# Fitting a nanobody to a polar patch on a tRNA methyltransferase

Lysine, glutamine and glutamate make an awkward surface to grip. Their long, flexible side chains are comfortable in water, so a binder that covers them has to replace the hydrogen bonds it takes away. The site here mixed such residues with a few leucines, across two helices and their adjoining loops. It belongs to the tRNA (pseudouridine(54)-N(1))-methyltransferase of a Candidatus Helarchaeota archaeon, and the binder was a nanobody (VHH).

All structures and binding effects below were predicted by a model, and experiments might show otherwise.

Target sequence: MPSIINFHFLVKSTKGVTTNKFLIKDLTGTSGRLDIIFRCIQATFSFGYKNIIFHTVLCGPPNPPKSLDFIGNQLKDLPLDEIRMAQLFQGILKGSQFEGISITDKSFLQLASELTQKGPIVLLQEDSLPYSDYLNELNKVKENIESLTFILSDHIDLEPSEKDLLRNKLGATLISLGSESYLASHCIIFLLMKLKGYVF

Starting nanobody: QVQLQESGGGLVQPGGSLRLSCAASGSTSGILLIGWYRQVPGKERELVATISREGYRQFADSARGRFTISRGNAKNTVYLQMNNLKPEDTAVYYCWSLSTGGEVTETWGQGTQVTVSS

This is the structural model for those sequences.
Amino acid sequence: MPSIINFHFLVKSTKGVTTNKFLIKDLTGTSGRLDIIFRCIQATFSFGYKNIIFHTVLCGPPNPPKSLDFIGNQLKDLPLDEIRMAQLFQGILKGSQFEGISITDKSFLQLASELTQKGPIVLLQEDSLPYSDYLNELNKVKENIESLTFILSDHIDLEPSEKDLLRNKLGATLISLGSESYLASHCIIFLLMKLKGYVF
Amino acid sequence: QVQLQESGGGLVQPGGSLRLSCAASGSTSGILLIGWYRQVPGKERELVATISREGYRQFADSARGRFTISRGNAKNTVYLQMNNLKPEDTAVYYCWSLSTGGEVTETWGQGTQVTVSS
């Protein structure tokens, strides 16, 4: 039963701008907090794993939505520092091509729905199933899982209607990483460390 | 536009088996998920099982191990095989699909009654 599990991280950027006209010197004030997304990308790819795809959906002005996919086994020389990552985003939003990165107009819910096709989706939420209990349930499934997707928000929580669709229609499992609230990038690091023996 | 028609409900004794069918028609190429929900009077509809276009299956805990879901070949038919039925499985079973063609939309069937009683 050969199958390679692909990890997906999907981070909604509720106000992330869809234009290259933000100021790199003032990301927190001009980009709709793309600095949060840059940290998530850095966290995702700093472990050297190739079977990971990072997705973000920029929902801010002027032309939302924009969905960006960073395809781990196709990426070469991805910049890890904030300044060059910001320059990369400006290029992509202006129409430049970068190998291993795609941009589409898919909405957050459209992308989440598509990600259910080959495996489960998981939504991080406080006061829900502890991640260790989820890992135990995952170990009981005898069939191969071709993908596993973790859905996170930036500093702005998902809308109740979005959570409802994810949980009640797409079958998302809600898990918590503990009693503390974590930044999205820290959640990604935590997950990569804990899932190392399952996938990587 | 998708249309869903269920069949196969009925009365069965505890421990028995029943097979539900759902025929999808219309704009079926956009369906990403199709499957079954059930509803006990006075409660919300709850997931029973779904199957994705790529074949990924999901089951509620109450169904896992007892129910299977499968897709007929090119007929756009989905089957729910329910084995070792219990009185707690008594409900109206609805076929359900999730489609995309720009917006994410759901379609529900009319429902079929399953009653498990001695």

Numbering runs sequentially along each chain and follows no antibody scheme. Each step altered the best design up to that point, called the current lead, and was compared with it.

## Along the helix and its exit loop

The first step combined E54Y in CDR2 with V104I in CDR3, and it underperformed badly in silico. The binder's Glu54 had rested against the target's Gln117 and Lys118, while Val104 had touched the target's Leu109 and Gln110. The variant had no reliable bound position, so its contacts could not be read, and neither change could be singled out.

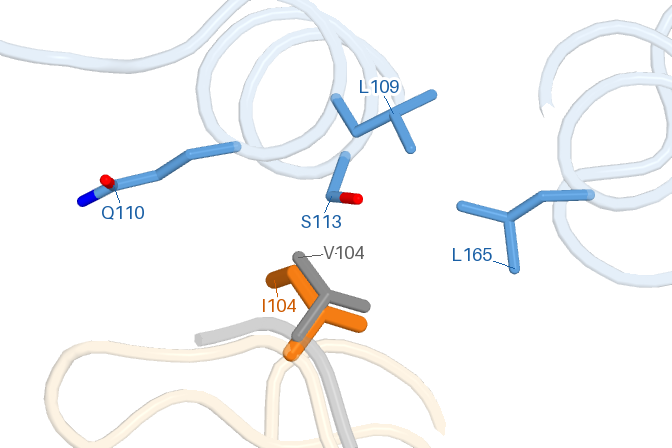
V104I near the target's Leu109, Gln110, Ser113 and Leu165, with the variant laid onto the earlier design's pose, the old side chain gray, the new one orange and target residues blue. Only one of the repeated predictions is pictured each time, with dashes for its possible hydrogen bonds; the text counts only contacts that most of the models share.

Next came L32G in CDR1, which was predicted to impair binding severely. Leu32 had lain across the target's Ser113, Glu114 and Gln117, and its backbone had hydrogen-bonded to Gln117. With glycine, the model could not place the nanobody convincingly. Removing the side chain probably cost both surface coverage and some of the loop's stiffness.

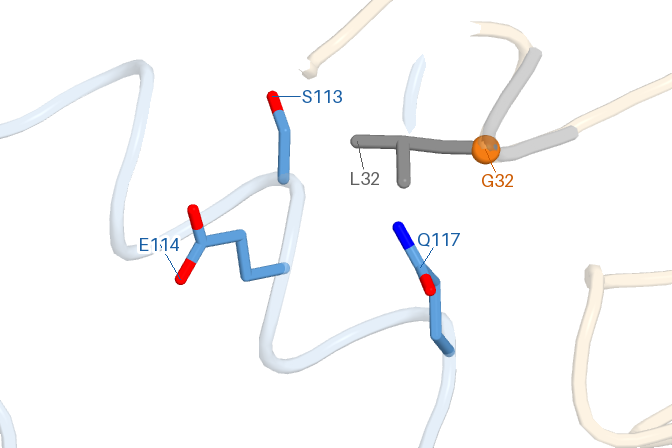
L32G beside the target's Ser113, Glu114 and Gln117.

T100E, in CDR3, also underperformed by a wide margin. Thr100 had only grazed the target's Gln110, yet glutamate left the docking uncertain. The old contact explained little, though a new negative charge near the target's Glu114 may have been unwelcome.

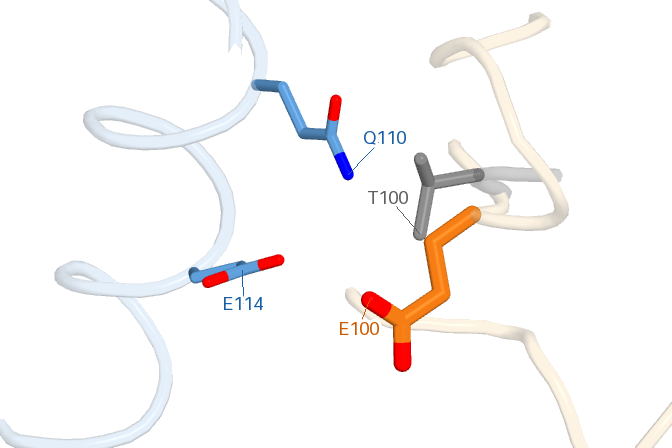
T100E with the target's Gln110 and Glu114.

## Around Gln117 and out to CDR3

The CDR1 change L33H was predicted to improve binding. Leu33 had sat near the target's Thr116, Gln117, Lys169 and Leu170 while hardly engaging them. Histidine hydrogen-bonded to Thr116, Gln117 and the backbone of Ser113, and it nestled against Thr116 and Leu170. Its ring offers both polar nitrogens and a flat face, which seemed to suit this partly polar, partly greasy spot.

Elsewhere on the binder, the Glu54 backbone gained a hydrogen bond to Gln117, Leu98 met Leu170, and Thr100 settled against Gln110. The His33 design became the current lead.

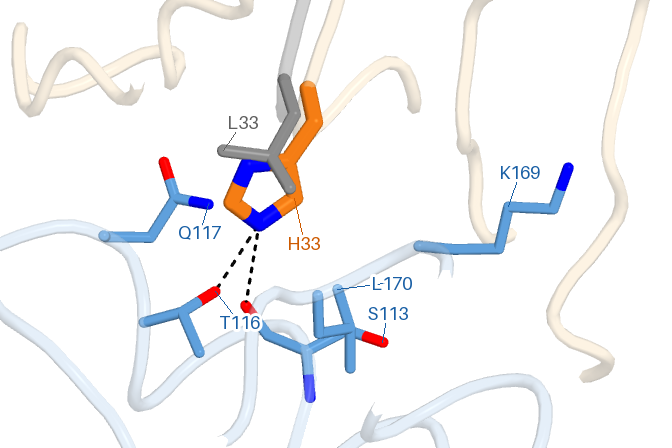
L33H among the target's Ser113, Thr116, Gln117, Lys169 and Leu170.

Shortening a CDR3 side chain with E103D made no appreciable difference in silico. Neither glutamate nor aspartate held a lasting contact with the target, and the charge stayed the same. The neighboring Val104 lost touch with the target's Gln110 at no evident cost. The current lead was retained.

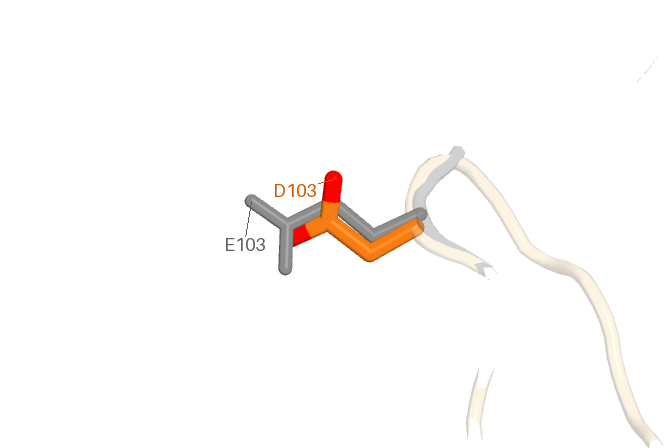
E103D, with no target residue close enough to be drawn.

S52A and E54R, made together in CDR2, underperformed in silico. Ala52 still touched the target's Gln117 but lacked the hydroxyl with which serine had bonded to that residue's backbone. Arg54 preserved the contacts of glutamate while bringing a positive charge close to the target's Lys118. The missing bond, the repulsion or both could have been responsible.

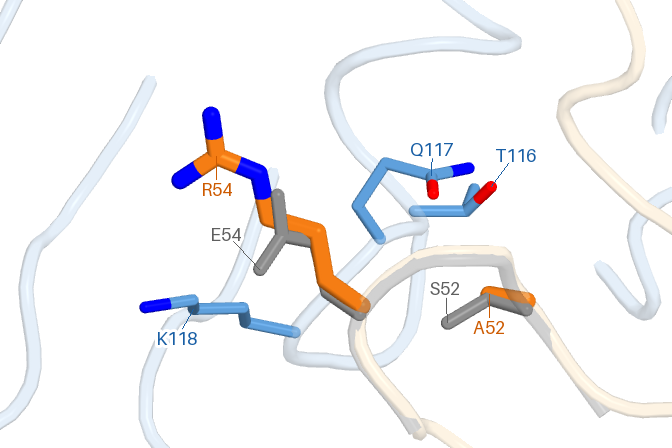
S52A and E54R next to the target's Thr116, Gln117 and Lys118.

With L32F, the prediction was for sharply impaired binding. Leucine's fit against the target's Ser113, Glu114 and Gln117 gave way to a complex with no dependable arrangement. Glycine had fared similarly, which suggested that this position needed a side chain of about leucine's size and shape.

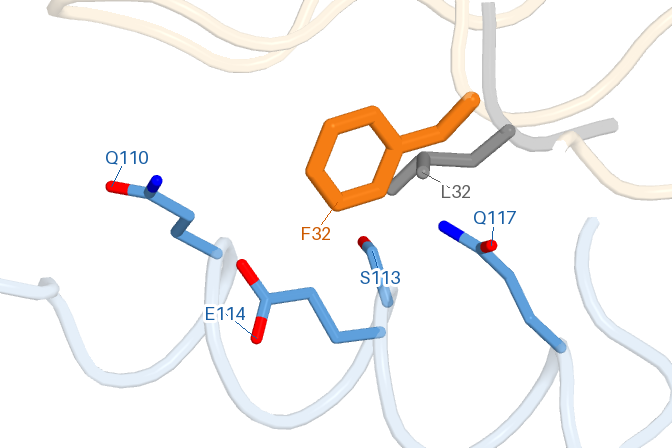
L32F near the target's Gln110, Ser113, Glu114 and Gln117.

## CDR2 and the surface around Lys169

Pairing Q58R in CDR2 with E103D gave a design that outperformed the current lead in silico. Gln58 had hydrogen-bonded to the backbone of the target's Leu170. Arginine gave up that bond and lay along Leu170 and Gly171, where its longer side chain could plausibly cover more of the helix end. Asp103 still made no stable contact, and since E103D alone had been neutral, Arg58 was the likelier source of the gain. Both changes were carried forward.

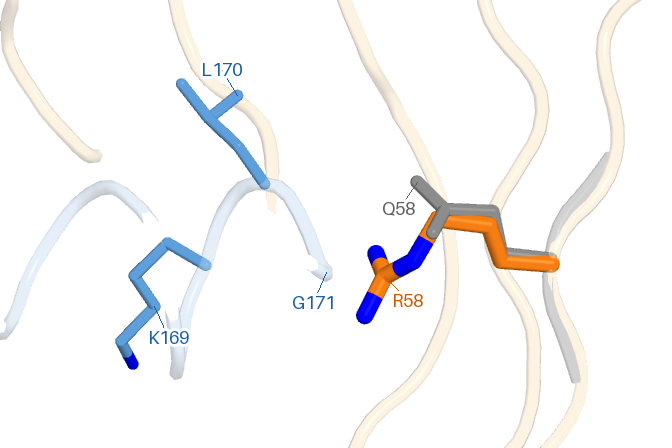
Q58R beside the target's Lys169, Leu170 and Gly171.

E54Y, this time on its own, was predicted to impair binding greatly. Tyrosine still touched the target's Gln117 and Lys118, but the backbone hydrogen bond from position 54 to Gln117 disappeared. The binder's Leu32 and His33 lost their bonds to Gln117 too, and His33 came away from Leu170. Both replacements tried for Glu54 had removed a negative charge beside Lys118, so that charge may have helped seat the loop.

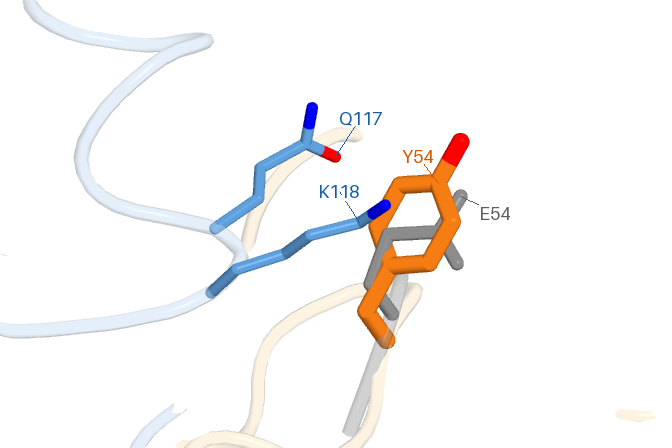
E54Y against the target's Gln117 and Lys118.

The step that introduced W96S in CDR3 underperformed heavily in silico. Trp96 had leaned on the target's Lys169, and a broad aromatic ring is a natural partner for lysine's long chain. Serine made no persistent contact. The binder's Leu98 picked up Lys169, but His33 lost its bond to the Ser113 backbone and its contact with Leu170, hinting that the tryptophan also supported the surrounding interface.

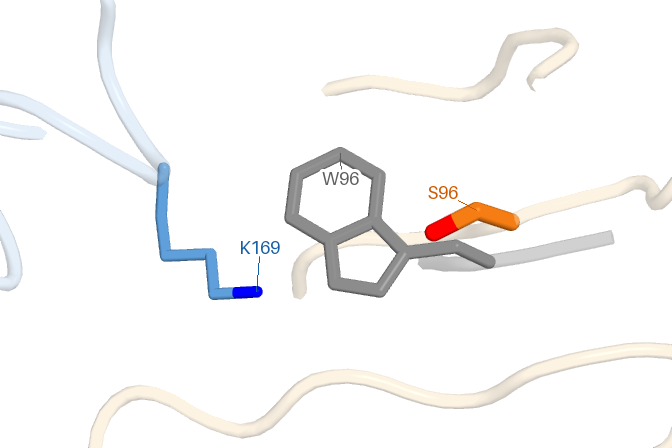
W96S and the target's Lys169.

For Y56N in CDR2, the model predicted a major impairment of binding. Tyr56 had spread over the target's Lys118, Gly119, Pro120 and Ile145, and with asparagine no trustworthy complex emerged. Glycine and proline offer a surface that a flat ring can cover well, and a small amide was probably a poor substitute.

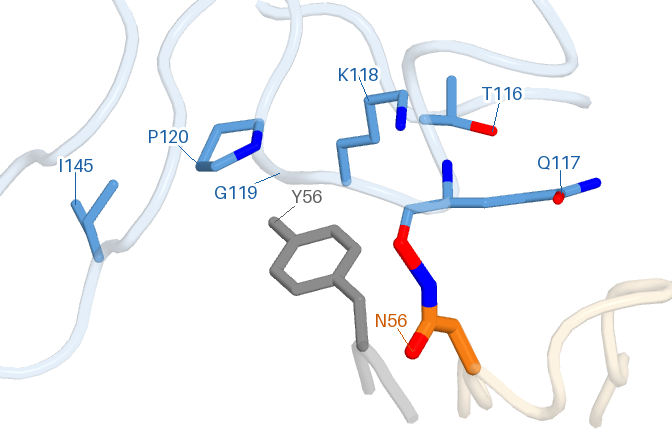
Y56N by the target's Lys118, Gly119, Pro120 and Ile145.

R53G in CDR2 together with V104I underperformed markedly in silico. Gly53 kept the backbone hydrogen bond that arginine had made to the target's Gln117. Ile104 stayed on Leu109 but exchanged Gln110 for Leu165. In CDR1, Leu32 left Glu114, and His33 lost its bonds to Gln117 and the Ser113 backbone. A floppier CDR2 or a bulkier residue at 104 might have shifted the nanobody, but the two were not tested separately.

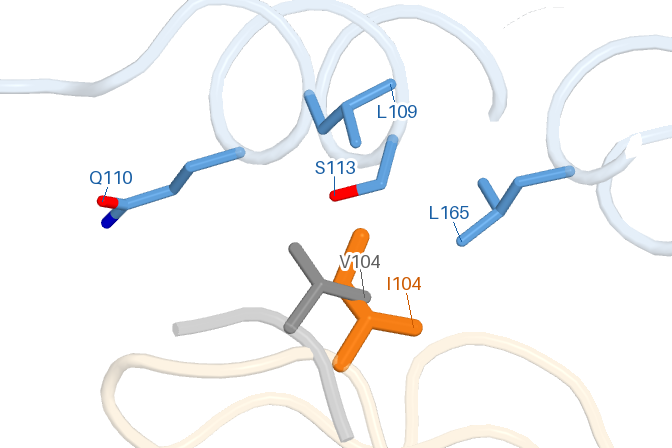
V104I among the target's Leu109, Gln110, Ser113 and Leu165.

The adjacent changes G55W and Y56F were predicted to impair binding substantially. Gly55 had brushed the target's Gln117, and tryptophan found no lasting partner. Phe56 covered the same target residues as tyrosine, while the binder's Glu54 lost its backbone bond to Gln117. The loop may have needed glycine's freedom to turn, although the missing tyrosine hydroxyl could not be ruled out.

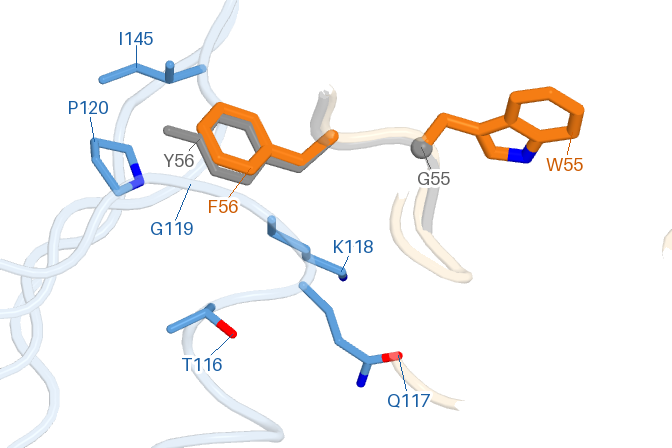
G55W and Y56F along the target's Thr116 to Pro120, with Ile145 nearby.

## The loops facing both helices

Two CDR3 changes, T100S and E106Y, together underperformed in silico. In the current lead, Thr100 touched and hydrogen-bonded to the target's Gln110, whereas serine scarcely reached it. Tyr106 stayed against the target's Lys169 but could not reproduce glutamate's salt bridge. Val104 gained a contact with Leu165, while His33 lost its hold on Leu170 and the Ser113 backbone. The broken charge pair was a plausible cause, though it was never isolated.

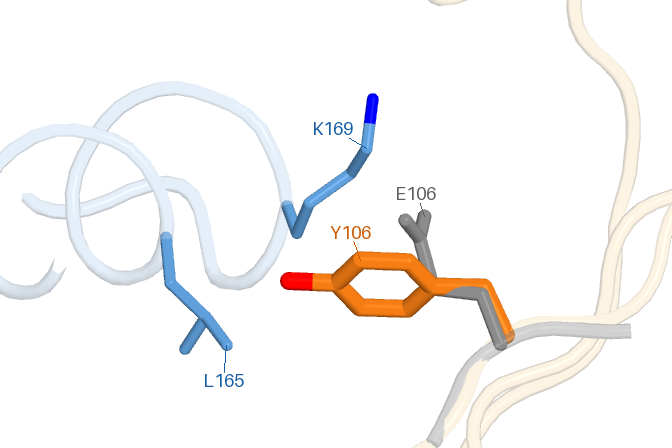
E106Y with the target's Leu165 and Lys169.

T100P outperformed the current lead in silico. Proline remained against the target's Gln110 without threonine's hydrogen bond, and Leu32 slipped off the Gln117 side chain. However, the binder's previously idle Asp103 now hydrogen-bonded to the target's Ser107 and touched Leu109. Proline restricts the backbone, so it may have held CDR3 in a shape that brought Asp103 within reach. This design became the current lead.

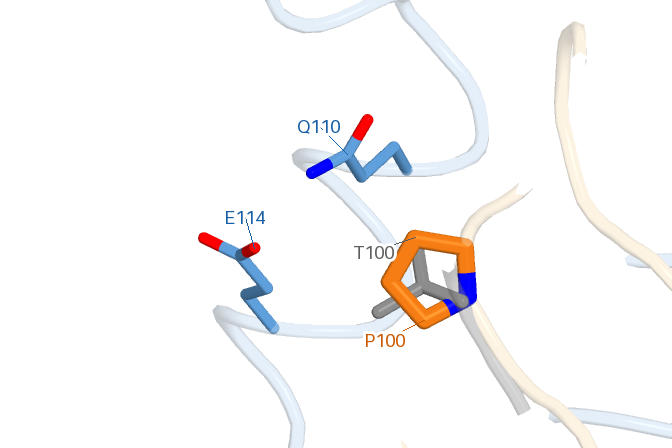
T100P near the target's Gln110 and Glu114.

H33L, which restored the starting residue, was predicted to impair binding. The hydrogen bonds to the target's Thr116, Gln117 and Ser113 backbone vanished, leaving leucine in only glancing contact. The binder's Arg58 also lost Leu170. Histidine had thus been favored in both directions of the swap, and it stayed.

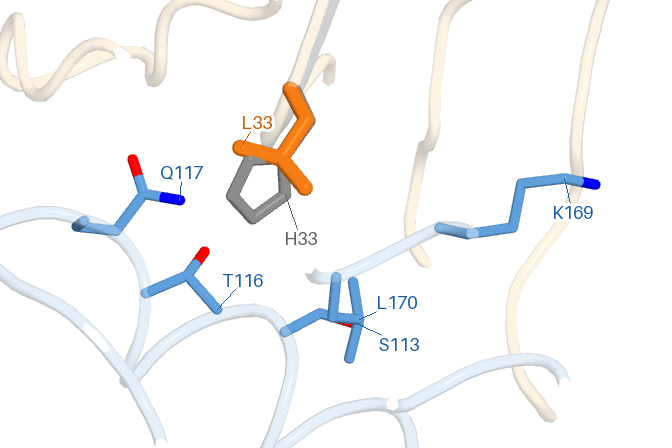
H33L among the target's Ser113, Thr116, Gln117, Lys169 and Leu170.

Putting a ring at position 58 with R58W led to a design that underperformed severely in silico. By this point Arg58 hydrogen-bonded to the backbone of the target's Lys169 as well as lying along Leu170 and Gly171. Tryptophan engaged only Gly171, touching it and bonding to its backbone, and the framework residue Trp108 lost contact with Lys169. Glutamine and arginine had both reached further back along the helix end, so a slender, flexible hydrogen-bond donor seemed a better fit than a rigid ring.

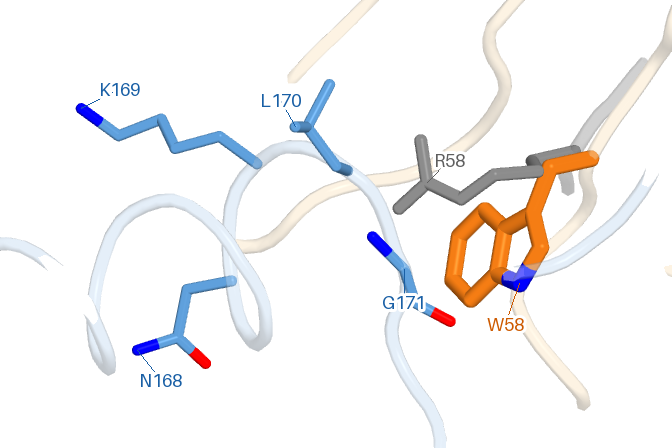
R58W beside the target's Asn168, Lys169, Leu170 and Gly171.

R53K left predicted binding essentially unchanged. Position 53 held the target's Gln117 through its backbone, and lysine preserved both that bond and the positive charge. The current lead kept its arginine.

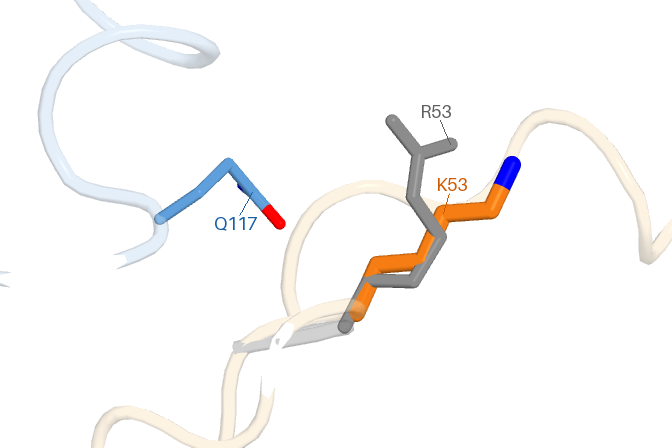
R53K and the target's Gln117.

## What this target wants from a binder

The best design overall carried L33H, Q58R, T100P and E103D. It far outperformed the starting nanobody in silico, and its interface was modelled with confidence.

Final nanobody: QVQLQESGGGLVQPGGSLRLSCAASGSTSGILHIGWYRQVPGKERELVATISREGYRRFADSARGRFTISRGNAKNTVYLQMNNLKPEDTAVYYCWSLSPGGDVTETWGQGTQVTVSS

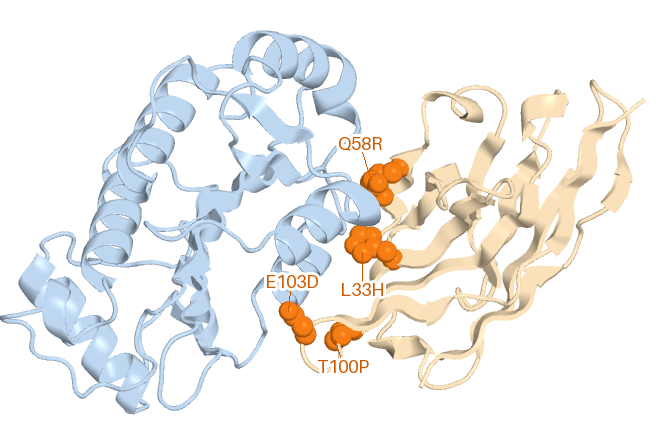
The whole final complex, with the target pale blue, the binder pale orange and the side chains that differ from the start shown as orange spheres.

The predictions favored a binder that surrounded the target's Gln117 with hydrogen bonds. These came from the backbones of binder positions 32, 53 and 54, and from the side chains of Ser52 and His33. Position 33 did best with a polar ring that could also reach Ser113, Thr116 and Leu170. Position 32 called for a medium-sized hydrophobic side chain, 54 for an acid beside Lys118, and 56 for an aromatic ring over Gly119 and Pro120. Either arginine or lysine served at 53.

The target's Lys169 was the other focus. The favored designs flanked it with the binder's Trp96 and the framework residues Tyr37 and Trp108, paired its charge with Glu106, and bonded to its backbone through the long, flexible Arg58. At the Gln110 end, the predictions preferred a compact proline at 100, with Asp103 reaching Ser107 and Val104 resting on Leu109.

They argued against glycine or phenylalanine at 32, tyrosine at 54, small polar residues at 56 or 96, tryptophan at 58 and glutamate at 100. Alanine at 52, glycine at 53, arginine at 54, tryptophan at 55, phenylalanine at 56, serine at 100, isoleucine at 104 and tyrosine at 106 appeared only in pairs that underperformed, so the case against each was less certain. Several unfavorable changes also loosened His33 from a distance, which made its hydrogen bonds worth checking after a change anywhere in the interface.